Q: The target is a DUF1176 domain-containing protein from Phyllobacterium.

Target sequence: MNYRHLILSSVTGLALSLTPALAQEAKKPEPPKQETGAKPAAPAVAAPEAPATKEAPVTKEAPAAKEAAEAPNQSVPDYLDDRSTPEQLVKSYYNAINRQEYARAYSYYAEEGHTQAFPQFQAGYENTVSVELRLGKVESEGAAGSTYWSLPLAIESTQKDGKRTVYNGCYRLRLANAAIQGVPFVPLSILDGTLQKFEKPLDQSVPEACEAP

Starting minibinder: MSESEQDRVGLYSLAARYRDDPDVVVAYAQQYYRNNPDDPDLRRSTREMLEAHGFDADEVLAEYR

Predicted structure:
């Protein structure tokens, strides 16, 4: 009845014969390889490299008080965390950047949207003082189980040396249909963002459209 | 629910999401703590979140008194 146990014994020895044991131990000195996985060169660029602008001087009153103690980083806008629309989510993303709340900024990306480990994402903003944002016309599209958006934008980055650089491009966002979501609920999130330097003033830099979501 | 309670819920939710990424959890705590110098309830909740995730809050937050 229990005489099928013969099959069990063959499984035990498999791993030993294949390992040139000594060579694998030498691999240990290269654990740094794990760091390479962390720098797939998905630079903070995915999170718009050095994008920086206060989204309009409209909201910097509260942060000004801290500026006196930290001369280079002056304008910290009031907290904004709004995931209700693509526009508000991207505004919240740059609000987080402008508050140096990089972990919150990172959290606006979907898991599959992270192209960098967090330390590299944060390091990409190390020279960014502020980011000013302009949004274009959002487009949406439904696909099985999700709604997708594409959002044209431009930003103006102000760096610690006072240099200002305009970038433009597009973000793509996703919300999975609530009916198919389990726990935890995944709210509206950024899938990717592609920005490149642009040689025009910020107010002339928003693309008219993005490619389809 | 009060504003502090909503912020505390958000704090724990992010920390739970990134529990396998200590760099995110630590940075979130430090940045949140720094930006709320006049909110002792939020600061206490931030320390509690760190300790609940196995961090030494005094060490992590040393620069942000």
């Amino acid at each position: 009845m229990n005489y099928r146990h013969l099959i069990l014994s063959s499984v035990t020895g498999l791993a030993l014969s294949l390992t040139p044991a000594l060579a694998q131990e030498a691999k240990k000195p290269e654990p740094p390889k794990q760091e390479t996985g962390a720098k797939p060169a998905a630079p903070a660029v995915a999170a718009p490299e050095a994008p920086a602008t206060k989204e309009a001087p409209v909201t910097k009153e509260a942060p000004a008080a801290k500026e006196a103690a930290e001369a280079p980083n002056q304008s910290v806008p009031d907290y904004l965390d709004d995931r209700s629309t693509p526009e508000q989510l991207v505004k919240s993303y740059y609000n987080a950047i402008n508050r140096q709340e990089y972990a919150r900024a990172y959290s606006y990306y979907a898991e599959e949207g992270h192209t960098q480990a967090f330390p590299q994402f944060q390091a990409g903003y190390e020279n960014t003082v502020s980011v000013e944002l302009r949004l274009g016309k959002v487009e949406s599209e439904g696909a099985a189980g999700s709604t997708y958006w594409s959002l044209p934008l431009a930003i103006e980055s102000t760096q610690k040396d006072g240099k200002r650089t305009v970038y433009n491009g597009c973000y793509r966002l996703r919300l999975a249909n609530a009916a198919i979501q389990g726990v935890p609920f995944v709210p509206l999130s950024i899938l990717d963002g592609t920005l490149q330097k642009f040689e025009k003033p910020l107010d002339q830099s928003v693309p008219e459209a993005c490619e389809a979501p | 629910m009060s504003e502090s309670e909503q912020d505390r819920v958000g704090l724990y939710s992010l920390a739970a999401r990134y529990r396998d990424d200590p760099d995110v959890v630590v940075a979130y705590a430090q940045q949140y703590y720094r930006n709320n110098p006049d909110d002792p309830d939020l600061r206490r909740s931030t320390r509690e979140m760190l300790e609940a995730h196995g961090f030494d809050a005094d060490e992590v937050l040393a620069e942000y008194r």

All structures and binding outcomes discussed here are computed predictions, not measurements. What does the substitution L14I do to the binder?

A: Predicted binding is greatly reduced. L14, in the binder's first helix, rests against the target's S107, and isoleucine keeps that contact while also touching R104. The contacts alone don't explain the loss, though a side chain that branches right beside the backbone may fit this helical site poorly.

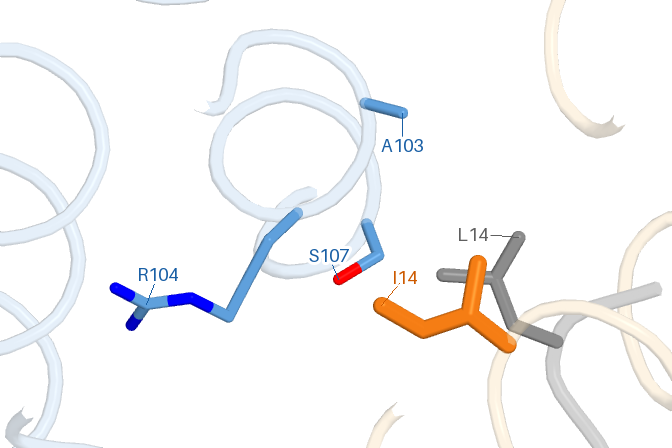
L14I beside target A103, R104 and S107, with the old side chain in gray, the new one in orange and target residues in blue. Here and below, any dashes link polar atoms that lie close in one sampled model; the text counts only contacts that most of the models share.

Q: What about D23V, in the second helix?

A: Predicted binding is essentially unchanged, so the starting design remains the running best. Aspartate lies against target P119, whereas valine meets F118. The binder shifts, and its Y28 reaches target R104. The exchange of contacts seems to be an even trade.

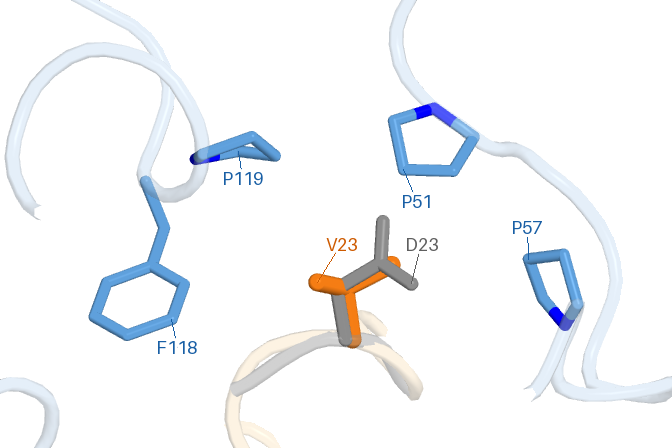
D23V with target P51, P57, F118 and P119, the old binder overlaid on the new pose.

Q: How does N35K fare?

A: It is strongly disfavored by the calculation. N35, in the binder's second helix, hydrogen bonds to the target's R99 backbone and to E101. Lysine might seem a natural partner for that glutamate, but this candidate has no reliable placement on the target. The longer side chain may be unable to reproduce asparagine's bonds.

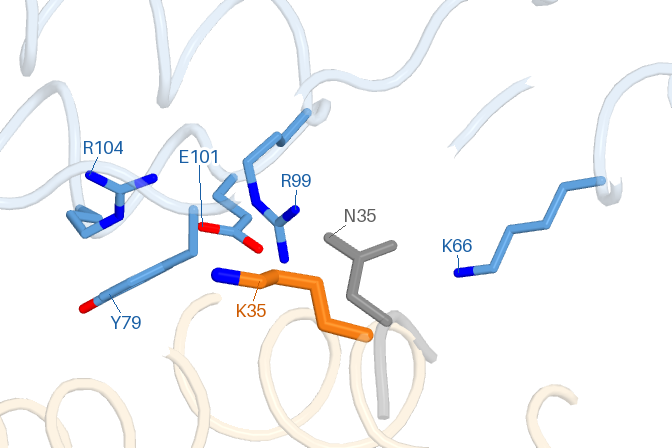
N35K overlaid on the earlier pose, with target K66, Y79, R99, E101 and R104.

Q: And Q31E, on the same helix?

A: This candidate is predicted to bind worse. Binder Q31 hydrogen bonds to target Q122 and to the backbone of Y102 and A103. In a shifted pose, glutamate keeps the backbone bonds but loses the one to Q122, and it lies against A103 instead of Q100. The site probably prefers a neutral amide, which can donate hydrogen bonds as well as accept them.

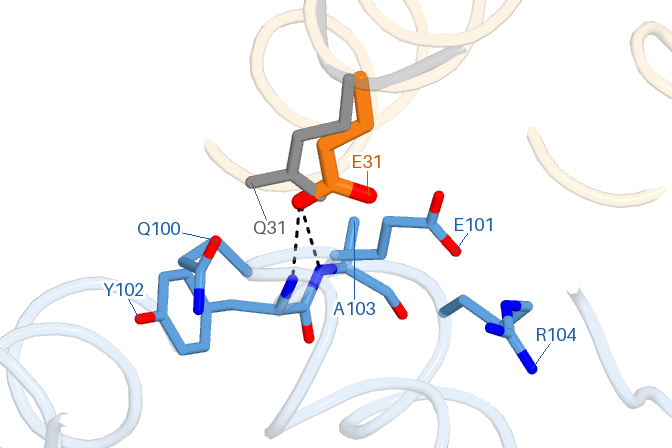
Q31E with target Q100, E101, Y102, A103 and R104, the old binder overlaid on the new pose.

Q: What happens with N35T?

A: Predicted binding drops sharply. No dependable complex emerges, so threonine's contacts can't be read. It is small and polar, but its hydroxyl may not span target R99 and E101 as asparagine's amide does.

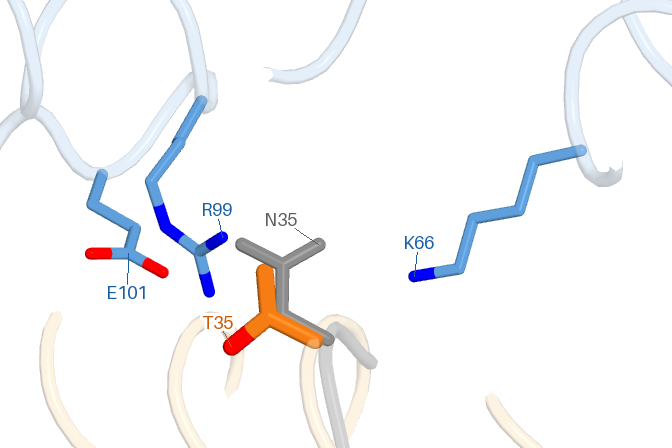
N35T overlaid on the earlier pose, with target K66, R99 and E101.

Q: What does D23F do?

A: It is expected to reduce affinity greatly. The binder's aspartate touches target P119, while the phenylalanine candidate can't be positioned with confidence. Since valine is tolerated here, the ring's bulk is a likelier cause than the loss of charge.

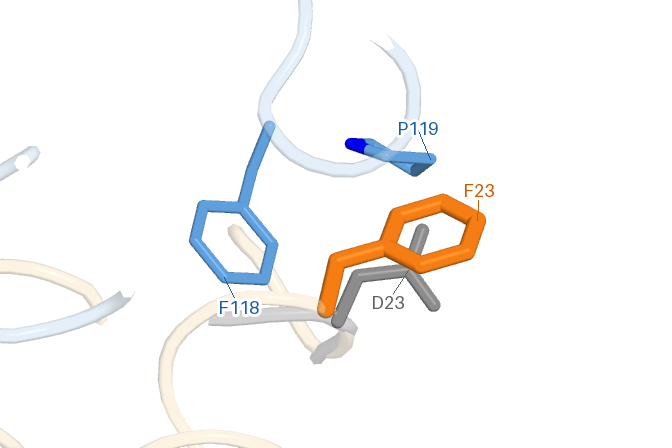
D23F overlaid on the earlier pose, with target F118 and P119.

Q: How about R34K, in the second helix?

A: The calculation strongly disfavors it. Binder R34 hydrogen bonds to the backbone of target R99 and Q100, but lysine finds no lasting partner. The pose shifts, and binder Q31 stops packing against target Y102. Both side chains are positive, so arginine's reach and its broad array of hydrogen bond donors appear to be what matters.

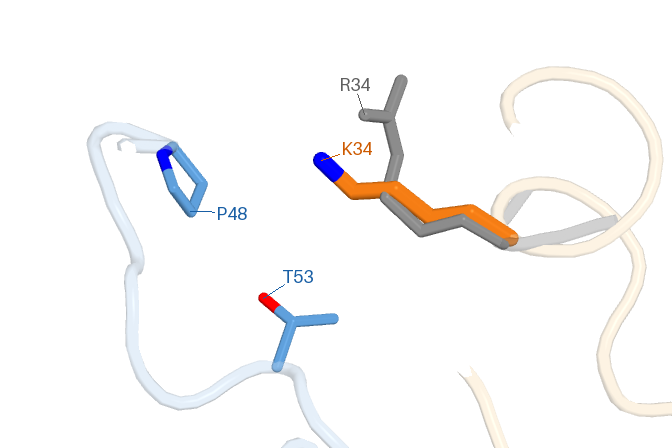
R34K with target P48 and T53, the old binder overlaid on the new pose.

Q: What is the outcome for L14H?

A: Predicted binding is reduced. Histidine leans on target A103 instead of S107, and binder Y28 picks up target R104. The rigid ring may suit the space beside S107 less well than leucine does.

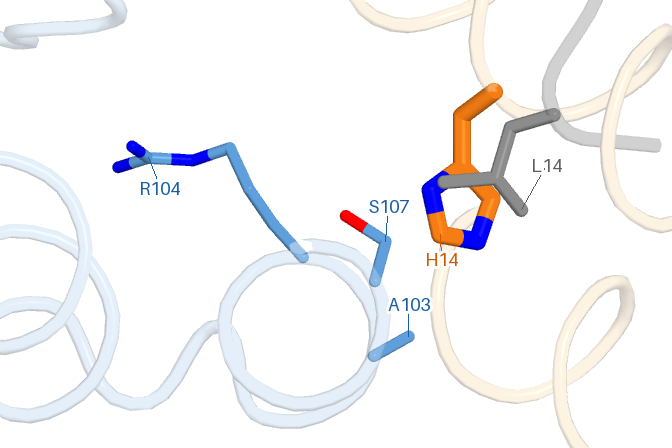
L14H with target A103, R104 and S107.

Q: And N35Q?

A: It is predicted to bind far worse. Glutamine keeps the amide and adds a single methylene, yet the candidate has no trustworthy pose. Together with lysine and threonine, this suggests that bonding to target R99 and E101 needs both asparagine's chemistry and its length.

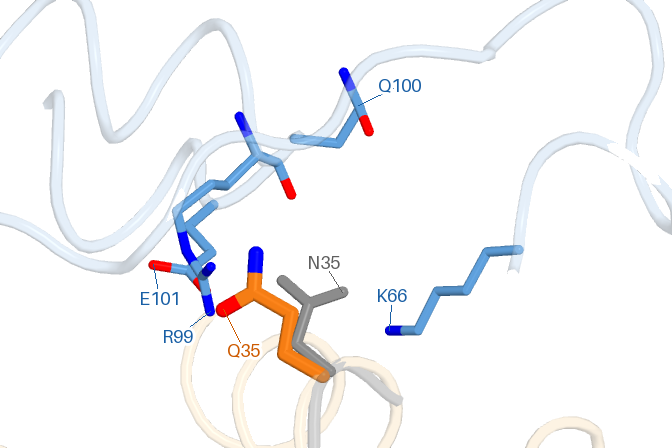
N35Q overlaid on the earlier pose, with target K66, R99, Q100 and E101.

Q: What does R17S do in the first helix?

A: It is expected to reduce affinity. Binder R17 sits near the target's similarly charged R83, but it also hydrogen bonds to the backbone of S107 and Y109. Serine holds no stable contact, and the binder moves. Those backbone bonds seem to outweigh any repulsion.

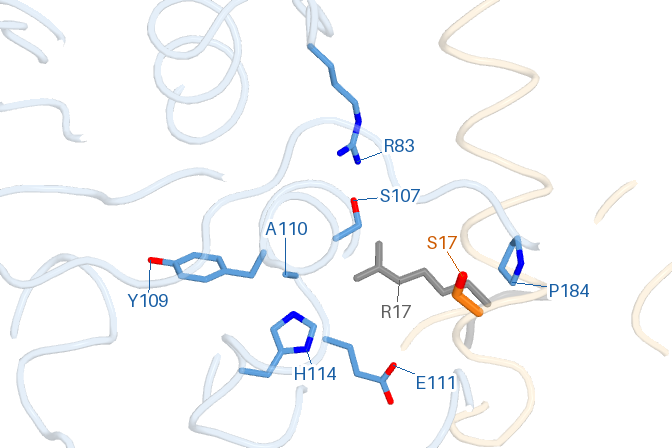
R17S with target residues including R83, S107, Y109 and E111.

Q: How does D7Q fare, earlier in that helix?

A: Predicted binding is greatly improved, and this candidate becomes the running best. Aspartate has no consistent target contact, whereas glutamine lies against Y79 in a target loop. Binder E3 and Q6 also reach that tyrosine, although E3 comes near the target's negative D78. Removing a charge may help this end of the helix approach an acidic loop, with glutamine supplying a flexible surface for the ring.

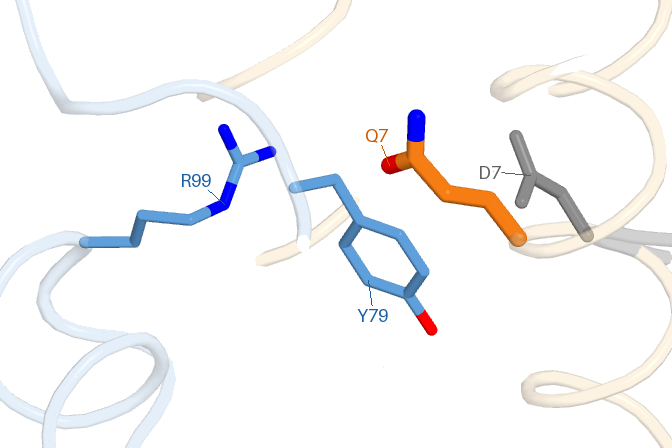
D7Q with target Y79 and R99, the old binder overlaid on the new pose.

Q: With D7Q carried forward, what does L14Q do?

A: It is favored by the calculation and joins D7Q in the running best. Leucine in this background touches target R104 and S107, while glutamine keeps only S107. As the pose shifts, binder Y28 gains packing and a hydrogen bond with target S107, binder Y32 meets target R104, and binder Q6 leaves target Y79. The benefit may be indirect: glutamine, more flexible than leucine, isoleucine or histidine, could let the second helix settle. Isoleucine and histidine appear only without D7Q, however, so the comparison is imperfect.

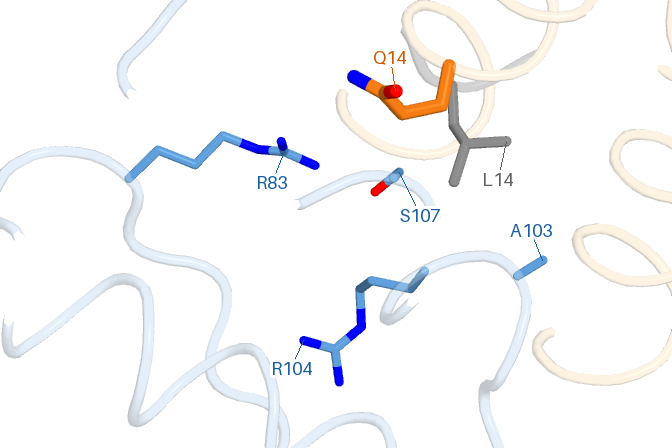
L14Q with target R83, A103, R104 and S107.

Q: What about Q7F?

A: Predicted binding is much reduced, so Q7 stays. Phenylalanine only grazes target Y79, against which glutamine packs. The binder shifts, its Y18 loses target S107 and H114, and its R17 moves away from target R83. The stiff ring may be unable to fit beside Y79 without disturbing the rest of the helix.

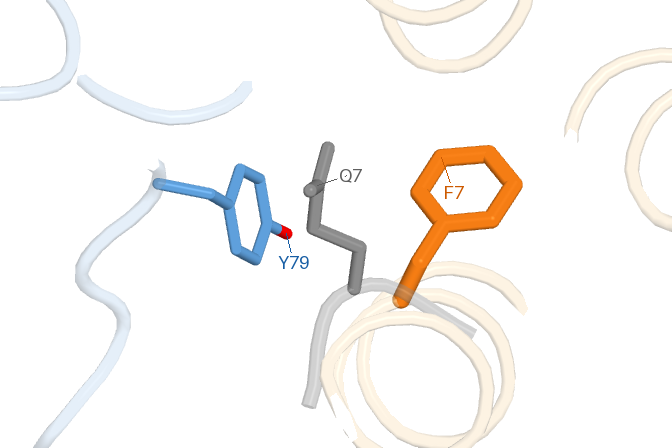
Q7F with target Y79, the old binder overlaid on the new pose.

Q: And Y18H, also in the first helix?

A: Predicted binding is about the same, and the running best keeps tyrosine. Binder Y18 lies against target Y106, S107 and H114 and hydrogen bonds to E111. Histidine retains only S107 in a shifted pose, and binder R17 loses its salt bridge to target E111. The contacts don't explain why these losses cost so little.

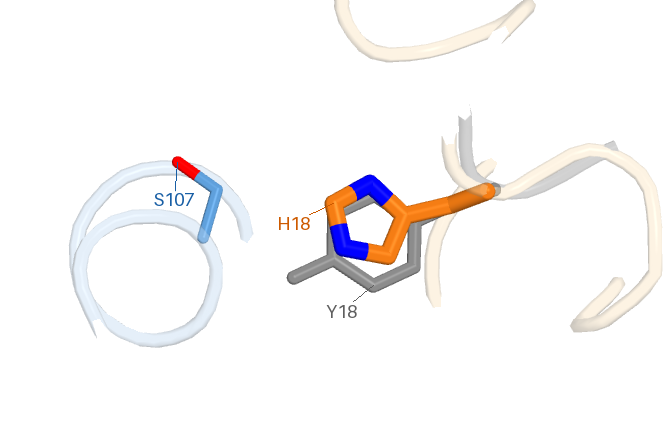
Y18H with target S107, the old binder overlaid on the new pose.

Q: What happens with Y28L, in the second helix?

A: The calculation shows no clear preference, so the substitution is not carried forward. Tyrosine covers target A103, R104 and S107 and hydrogen bonds to S107. Leucine touches only A103, the pose shifts, and binder Y32 loses target E101. Nonpolar contact with A103 may be enough, which cautions against crediting the L14Q gain to Y28's hydrogen bond alone.

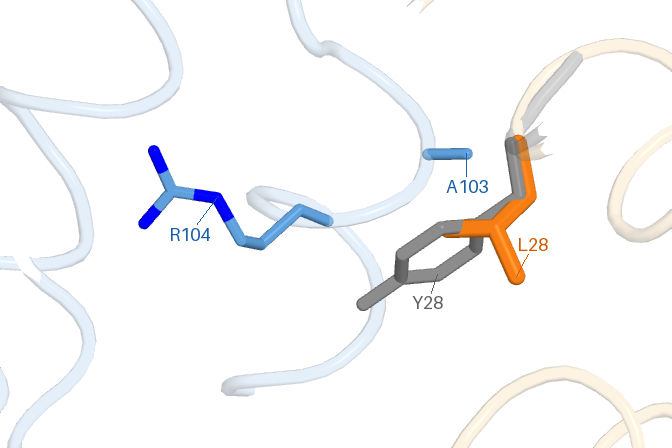
Y28L with target A103 and R104, the old binder overlaid on the new pose.

Q: Which design is best overall?

A: The one carrying D7Q and L14Q. It is predicted to bind far better than the start, and its interface is modelled with confidence.

Its sequence: MSESEQQRVGLYSQAARYRDDPDVVVAYAQQYYRNNPDDPDLRRSTREMLEAHGFDADEVLAEYR

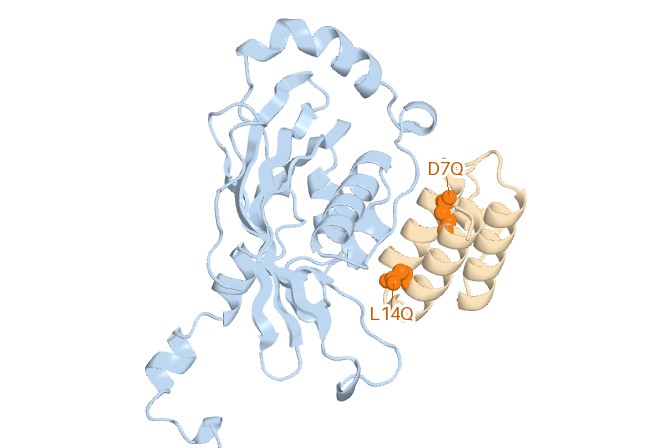
The whole final complex, with the target pale blue, the binder pale orange and the side chains from D7Q and L14Q as orange spheres.

Q: What does this target want from a binder?

A: The predictions favor precisely placed hydrogen bonds, many of them to the target's backbone. On the binder's second helix, that means a neutral amide at Q31, arginine at 34 and asparagine at 35, together gripping the target stretch from R99 to A103. On the first helix, it means arginine at 17, reaching target S107, Y109 and E111. They also favor flexible, uncharged glutamines at binder positions 7 and 14, against target Y79 and S107 respectively.

Binder V24 and A27 provide nonpolar contact with target F118, though no candidate tests them. There is some latitude elsewhere in the binder, with histidine tolerated at 18, valine at 23 and leucine at 28.

The predictions disfavor phenylalanine at binder positions 7 and 23, negative charge at 7 and 31, isoleucine or histidine at 14, and a short serine at 17. At 34 and 35, even the conservative R34K and N35Q are expected to cost much affinity.